Engineer: The target is a HigA family addiction module antitoxin from Thalassobaculum sp.

Target sequence: MVVTLSSSVEVPTDRNRHPGEVLADELAALGMSVAALARASGIPSTYLAEIVASRRPVTPEIALRLADSVGPSARFWLSLQASHDRAAHHHAIRPRDRRAG

Starting minibinder: SPLREVDIPLTEEEVRELLRRAKRYLKEFERREREGLPPSPDGPYIYLTFYPRSGPVRFRVNKEKAKAMIRELERLLRELEAQ

The predicted pose of the binder on its target:
Amino acid sequence: MVVTLSSSVEVPTDRNRHPGEVLADELAALGMSVAALARASGIPSTYLAEIVASRRPVTPEIALRLADSVGPSARFWLSLQASHDRAAHHHAIRPRDRRAG
Amino acid sequence: SPLREVDIPLTEEEVRELLRRAKRYLKEFERREREGLPPSPDGPYIYLTFYPRSGPVRFRVNKEKAKAMIRELERLLRELEAQ
């Protein structure tokens, strides 16, 4: 069963936000450090720091751990990663996509 | 991107997730206000991006918006639980 929320929102058109940028914003909004998130999620703080620095993708396992610790949902993180990957593919060639295609 | 009025279909799980996030944001806005800090590092609003099944939406949230979202989501949750 679904209900309807009526609200004023943006429909995102920004395709290049790395999930790490969004994670940094979420941590700031929640008043949390990377170290605090590492403790809550069980993800090593160096690994989280690499995600926040946009040097490492959010994988399904990481998305689940983020969802269990602080939210947002795993679907949230994976959708961001997929959107970022599509935008990056449009502007650059990823070795994995090239081999797969 | 401009703000638009949209109707967002939500499952019970999605209502609960969005409610949890709105409550966390309100708590942080209130803490920062008590401490004399700006509402966020980048200005008066925080953007909450949410991925319901109907597609991504981004709420522009200040303290008053967070309160309004909580009230409406709690109402919707009560309606879901009454069924």
């Amino acid at each position: 069963m679904v209900v309807t929320l009526s609200s004023s929102v943006e429909v995102p058109t920004d395709r290049n936000r790395h999930p790490g940028e969004v994670l940094a914003d979420e941590l700031a909004a929640l008043g949390m450090s990377v170290a605090a998130l590492a403790r809550a999620s069980g993800i090593p703080s160096t690994y989280l720091a690499e995600i926040v620095a946009s040097r490492r993708p959010v994988t399904p396992e990481i998305a689940l751990r983020l969802a269990d610790s602080v939210g947002p949902s795993a679907r949230f993180w994976l959708s961001l990663q997929a959107s970022h990957d599509r935008a990056a593919h449009h502007h650059a060639i990823r070795p994995r996509d090239r081999r797969a295609g | 991107s401009p703000l638009r009025e949209v109707d967002i279909p939500l499952t019970e799980e999605e209502v609960r997730e969005l409610l949890r996030r709105a409550k966390r944001y309100l708590k942080e806005f209130e803490r920062r206000e008590r401490e004399g800090l700006p509402p966020s590092p980048d200005g008066p609003y925080i953007y909450l991006t949410f991925y319901p099944r109907s597609g991504p939406v981004r709420f522009r949230v200040n303290k008053e918006k967070a309160k309004a979202m909580i009230r409406e989501l709690e109402r919707l949750l009560r309606e879901l639980e009454a069924q």

Analyst: All structures and outcomes here are computed predictions rather than measurements.

Engineer: Suppose the binder has lysine in place of Phe50, which makes no steady target contact, and phenylalanine in place of Tyr51, which rests on the target's Phe76 and Leu80. Is it predicted to be a poorer binder?

Analyst: Yes, a far poorer one, with no reliable bound arrangement. Lysine may disturb the binder's fold, or the tyrosine hydroxyl may be missed, but this mutant cannot separate the two.

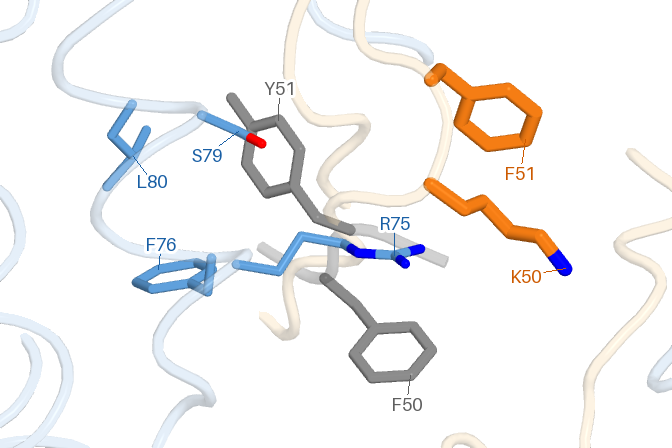
Lys50 and Phe51 are overlaid on the earlier pose near target Phe76 and Leu80, with old side chains gray, new ones orange and target residues blue. Only one of the repeated predictions is pictured each time, with dashes for its possible hydrogen bonds; only those that persist from model to model count as bonds in the text.

Engineer: The binder's loop residue Asp42 has no lasting target contact. True or false: threonine in place of Asp42 weakens predicted binding.

Analyst: False; predicted binding barely shifts. Threonine does not engage the target either, which probably explains the indifference. Asp42 stays.

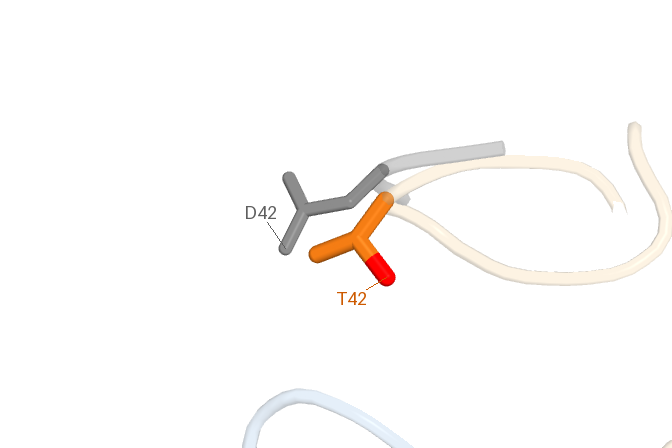
Threonine in place of Asp42 is shown with the old binder overlaid on the new pose and no target residue nearby.

Engineer: Thr49, on the binder's second strand, also lacks a steady partner. With aspartate in place of Thr49, would the modelled binder hold on more firmly?

Analyst: No, less firmly in the model. Asp49 finds no partner, and the binder's first helix loses a hydrogen bond to the target's Ser73 backbone and packing against its Val70. Aspartate generally suits strands less well than threonine, a cost that may go unrepaid without a contact.

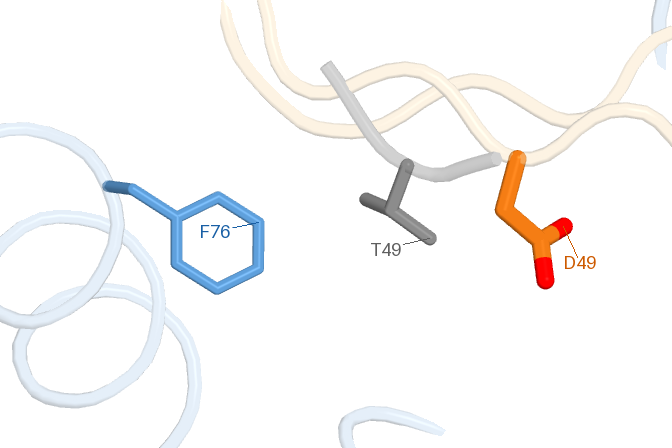
Aspartate in place of Thr49 is shown with target Phe76.

Engineer: The binder's last residue, Gln83, lies against the target's Met1. Does isoleucine in place of Gln83 push predicted affinity up or down?

Analyst: Neither direction, it seems. Isoleucine touches the same methionine, and extra hydrophobicity where two chain ends meet may count for little. The starting design remains the current lead.

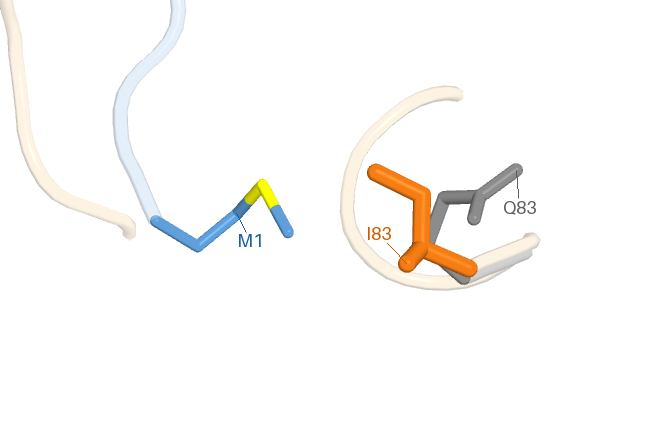
Isoleucine in place of Gln83 is shown by target Met1, with the old binder overlaid on the new pose.

Engineer: Take glutamine in place of Arg4, aspartate in place of Thr49 and leucine in place of Tyr51. Arg4, on the binder's first strand, pairs backbones with target Val9, Thr49 has no partner, and Tyr51 meets target Phe76 and Leu80. Is this mutant predicted to bind worse than the current lead?

Analyst: No, it is predicted to be far better, and all three replacements carry forward. Gln4 keeps the backbone bond, and Leu51 covers the same hydrophobic pair. Asp49 now forms a salt bridge with target Arg17 and touches Val22, despite the like charge of target Asp25 nearby. Binder Glu28, Pro41 and Ile46 also gain contacts.

Aspartate hurt on its own, so context matters. The smaller leucine perhaps lets the strand settle within reach of Arg17, but no single replacement can take the credit.

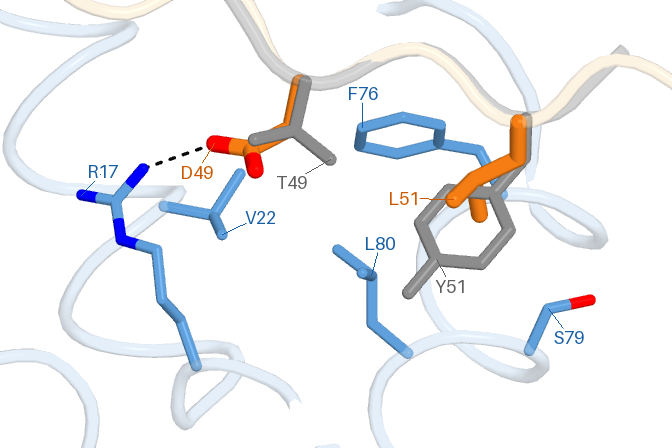
Leu51 and Asp49 are shown with target Arg17, Val22, Phe76 and Leu80.

Engineer: Consider lysine in place of Arg31, glutamate in place of Asp49 and isoleucine in place of Arg58. Arg31 has no steady contact, and Asp49 bridges to target Arg17. Arg58, on the third strand, lies against that arginine and holds target Glu10 by a backbone bond and a salt bridge. Is affinity expected to increase?

Analyst: No; a large decrease is expected, and the binder cannot be placed with confidence. Lengthening the acid and removing Arg58's charge could upset two salt bridges at once, though each replacement's share is unknown.

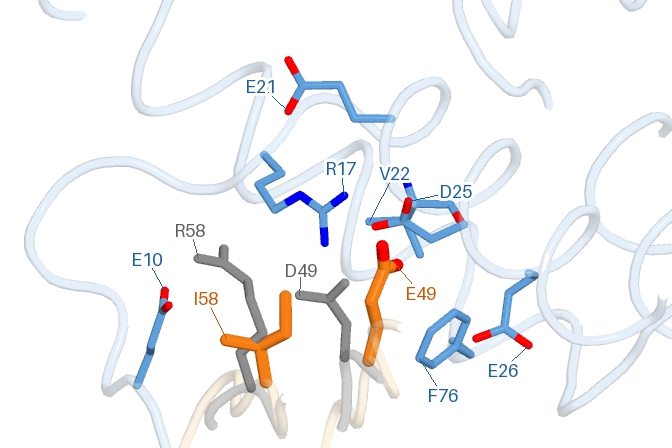
Ile58 and Glu49 are overlaid on the earlier pose near target Glu10, Arg17 and Asp25.

Engineer: Glu5, on the binder's first strand, touches target Ser7. Suppose there is tryptophan in place of Glu5. Does the model give a poorer binder?

Analyst: Yes, a poorer one. The ring spreads across target Ser6, Ser7 and Ser8, but these small polar residues probably offer little reward for a large hydrophobic group.

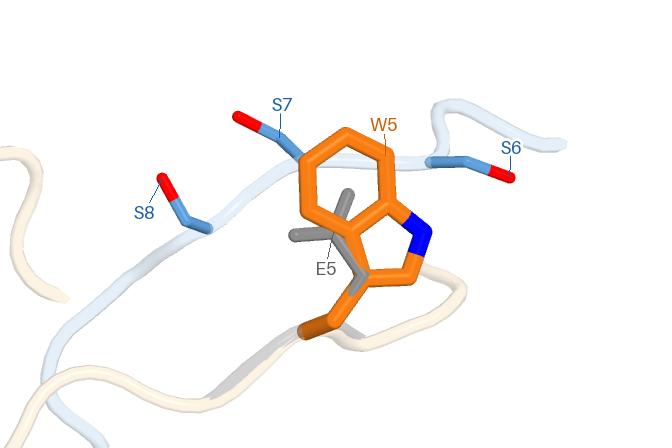
Tryptophan in place of Glu5 is shown with target Ser6, Ser7 and Ser8.

Engineer: Tyr47, on the binder's second strand, hydrogen bonds to target Glu10 and leans on it and Arg17. True or false: leucine in place of Tyr47 weakens predicted binding.

Analyst: False, predicted binding strengthens, and this becomes the current lead. Leu47 still touches Arg17, binder Arg60 gains a salt bridge with Glu10, and binder Asp49 is no longer close to target Asp25. The benefit may come from these rearranged charges.

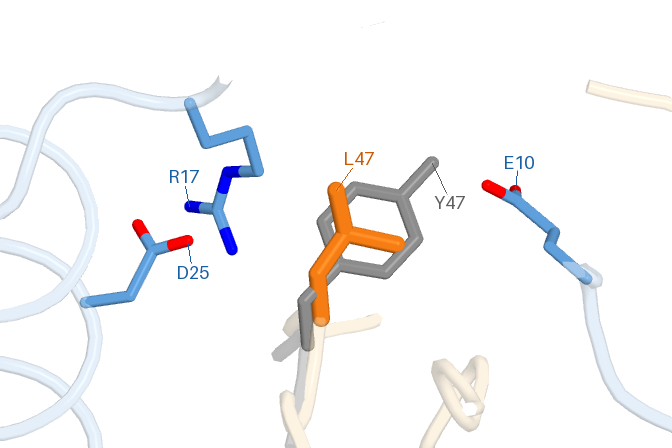
Leucine in place of Tyr47 is shown with target Glu10, Arg17 and Asp25.

Engineer: Binder Leu3 touches target Val9, Glu5 touches target Ser7, and Ile46 sits on the target helix at Asp25, Ala28 and Ala29. With glutamate in place of Leu3, tryptophan in place of Glu5 and alanine in place of Ile46, would the predicted hold be firmer?

Analyst: No, it is predicted to be much less firm, and no trustworthy complex emerges. Charging one hydrophobic residue and shrinking another plausibly removes packing at two sites, and the tryptophan was already unfavorable alone. The blame cannot be divided.

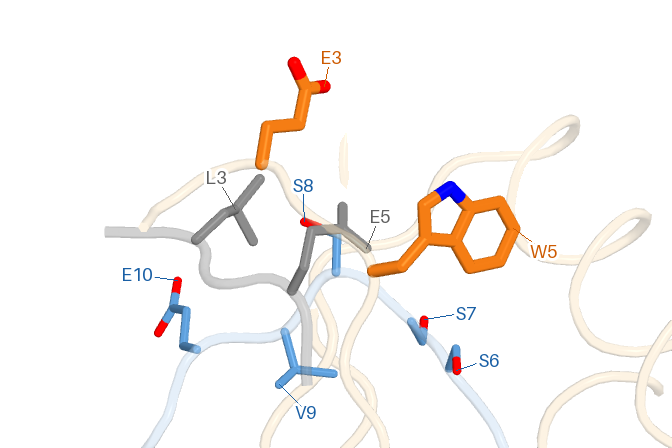
Trp5 and Glu3 are overlaid on the earlier pose along target Ser6 to Glu10.

Engineer: Arg21, on the binder's first helix, makes a salt bridge with target Glu26. Which way does serine in place of Arg21 move computed affinity?

Analyst: Down, steeply, leaving the binder's placement uncertain. Serine is short and uncharged, so this single replacement suggests that the bridge is an important anchor.

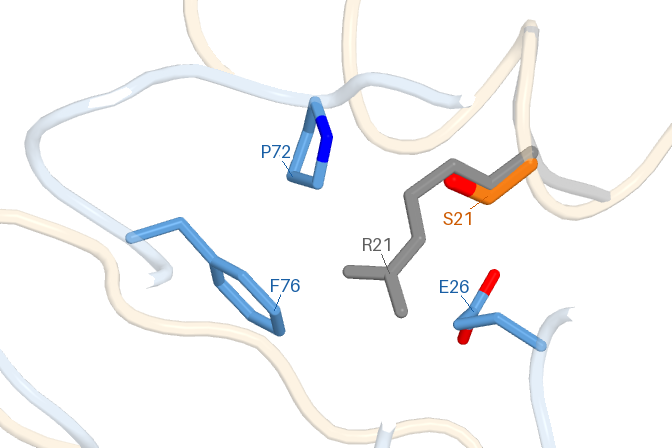
Serine in place of Arg21 is overlaid on the earlier pose near target Glu26, Pro72 and Phe76.

Engineer: Arg60, on the binder's third strand, lies against target Glu10 and pairs with its charge. Is the mutant with glutamine in place of Arg60 predicted to bind worse than the current lead?

Analyst: Yes, far worse. Gln60 has no steady contact, binder Leu47 leaves target Arg17, and binder Pro56 leaves target Pro12. This particular design seems to depend on that salt bridge.

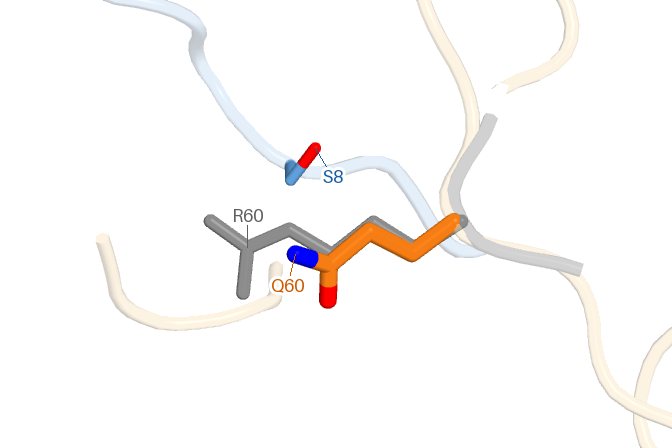
Glutamine in place of Arg60 is shown with target Ser8, with the old binder overlaid on the new pose.

Engineer: Binder Glu5 still touches target Ser7, while Pro44 lies in a binder loop without a target partner. Is tryptophan in place of Glu5, with glycine in place of Pro44, expected to increase affinity?

Analyst: No; a large decrease is expected. Trp5 again covers the three serines, and Gly44 makes no steady contact. Nearby, binder Pro41, Ile46 and Leu47 lose contact with target Ala28, Asp25 and Arg17 respectively. Glycine may loosen the loop that positions them, although its effect is not isolated.

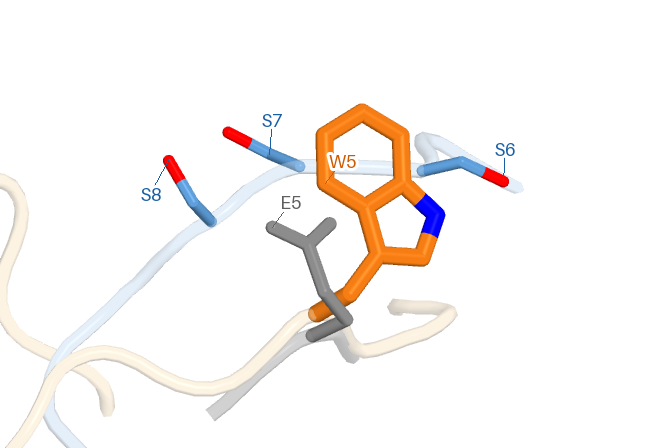
Tryptophan in place of Glu5 appears beside target Ser6, Ser7 and Ser8.

Engineer: The binder's Ser1 rests against target Glu10. Suppose alanine is in place of Ser1. Would predicted binding be poorer?

Analyst: Yes, poorer. Alanine touches Glu10 as well, so the contacts do not explain the loss.

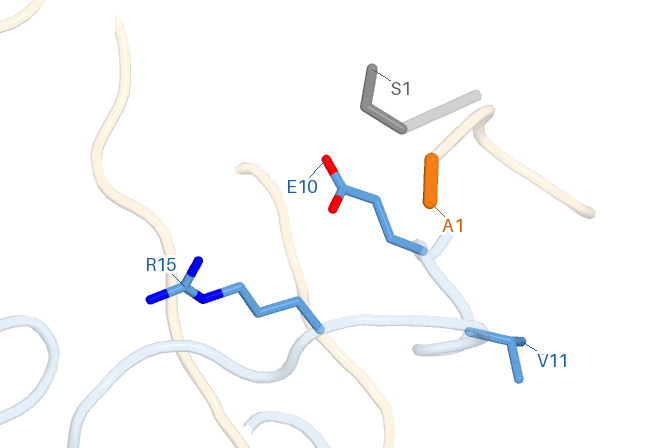
Alanine in place of Ser1 is shown with target Glu10, Val11 and Arg15.

Engineer: Ala22, in the binder's first helix, has no steady target contact, and Leu47 touches target Arg17. True or false: leucine in place of Ala22, with tyrosine in place of Leu47, weakens modelled binding.

Analyst: False, modelled binding strengthens, and this becomes the current lead. Tyr47 returns to target Glu10, and Leu22 has no steady target contact. Binder Pro2 gains a backbone bond with target Val11, and binder Leu3 now meets target Ser8 and Glu10.

Only Leu22 distinguishes this mutant from the earlier lead with Gln4, Tyr47, Asp49 and Leu51, so the gain over that design points to the leucine. It may act indirectly, by improving the binder's internal packing.

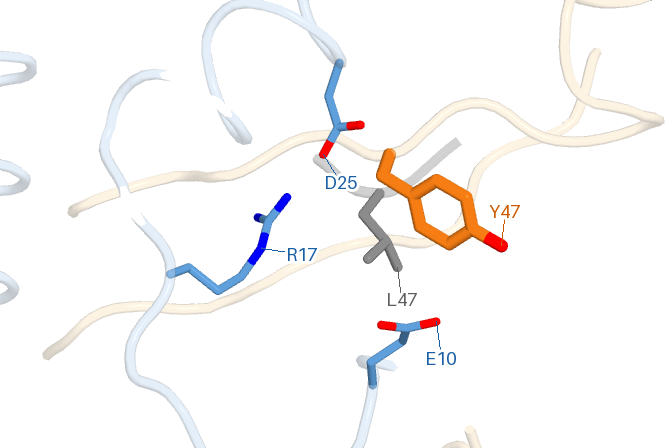
Tyrosine in place of Leu47 is shown with target Glu10, Arg17 and Asp25.

Engineer: Binder Leu3 lies on target Ser8 and Glu10, and Arg60 now only grazes that glutamate. With glutamate in place of Leu3 and glutamine in place of Arg60, would the binder be predicted to hold more firmly?

Analyst: No, far less firmly. The strand pairing slips by two residues: binder Gln4 bonds to target Ser7 instead of Val9, and Pro2 loses its backbone bond. Glu3 hydrogen bonds to target Ser6, while Gln60 bonds through its backbone to target Ser7 and Ser8. Repulsion between Glu3 and target Glu10 could drive the slip, but that replacement is never tested alone.

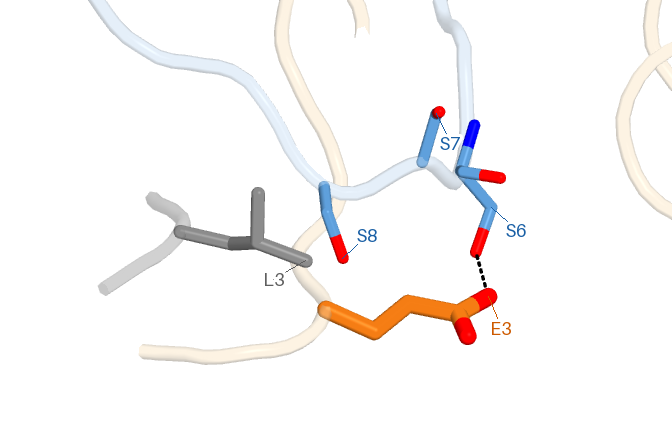
Glutamate in place of Leu3 is shown with target Ser6, Ser7 and Ser8, with the old binder overlaid on the new pose.

Engineer: In the current lead, Glu5 touches target Ser8 and Arg60 brushes target Glu10. Does tryptophan in place of Glu5, with glutamine in place of Arg60, push predicted affinity up or down?

Analyst: Neither, it seems, so the current lead stays. Trp5 spans the three serines, Gln60 brushes Glu10, and binder Lys65 loses its hydrogen bond to target Ser7. Each replacement hurt in an earlier design. Arg60 now has no salt bridge to lose, which may explain its tolerance, but the contacts do not explain why tryptophan is tolerated here.

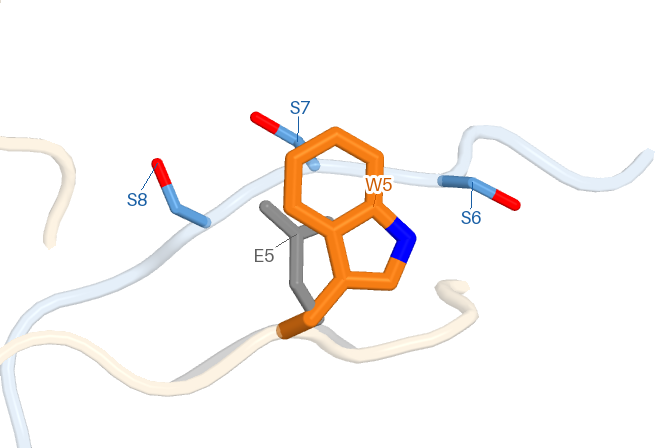
Tryptophan in place of Glu5 is drawn alongside target Ser6, Ser7 and Ser8.

Engineer: Which design is best overall?

Analyst: The one with glutamine in place of Arg4, leucine in place of Ala22, aspartate in place of Thr49 and leucine in place of Tyr51. It is predicted to bind far better than the start, with a confidently modelled interface.

Final sequence: SPLQEVDIPLTEEEVRELLRRLKRYLKEFERREREGLPPSPDGPYIYLDFLPRSGPVRFRVNKEKAKAMIRELERLLRELEAQ

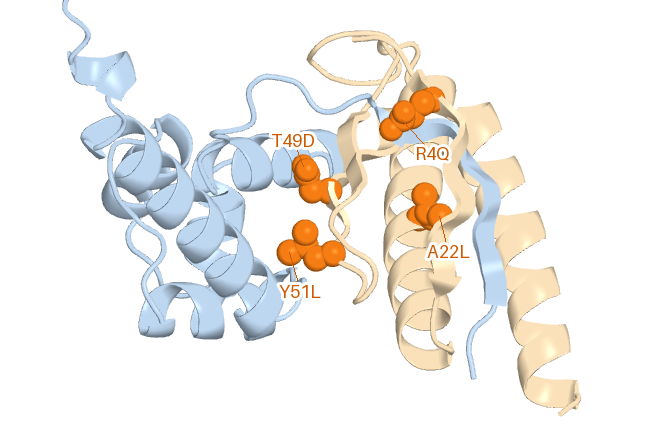
The final complex shows the target in pale blue and the binder in pale orange, with side chains that differ from the start as orange spheres.

Engineer: What does this target want from a binder?

Analyst: The predictions favor backbone pairing between binder positions 2, 4, 6, 8 and 10 and the target stretch from Val11 back to Val3. Hydrophobic binder residues, including Phe59, Leu76 and Leu80, cover that stretch's valines and leucine.

Against the target's helices, they favor a long positive side chain at binder position 21 for Glu26, and hydrophobic ones at 46 for Ala29 and at 51 for Phe76 and Leu80. Binder Arg58 pairs with target Glu10 and Asp25. Aspartate at 49 suits target Arg17, but appears in improved designs only alongside Gln4 and Leu51. Serine at 1 and leucine at 22 are also preferred.

The predictions argue against removing Arg21, or Arg60 where it forms a salt bridge. Tryptophan at 5 adds contact without any improvement. Glutamate at 3 or 49, glycine at 44, alanine at 46, lysine at 50 and isoleucine at 58 also warrant caution, though each fares badly only in combined mutants and is untested alone.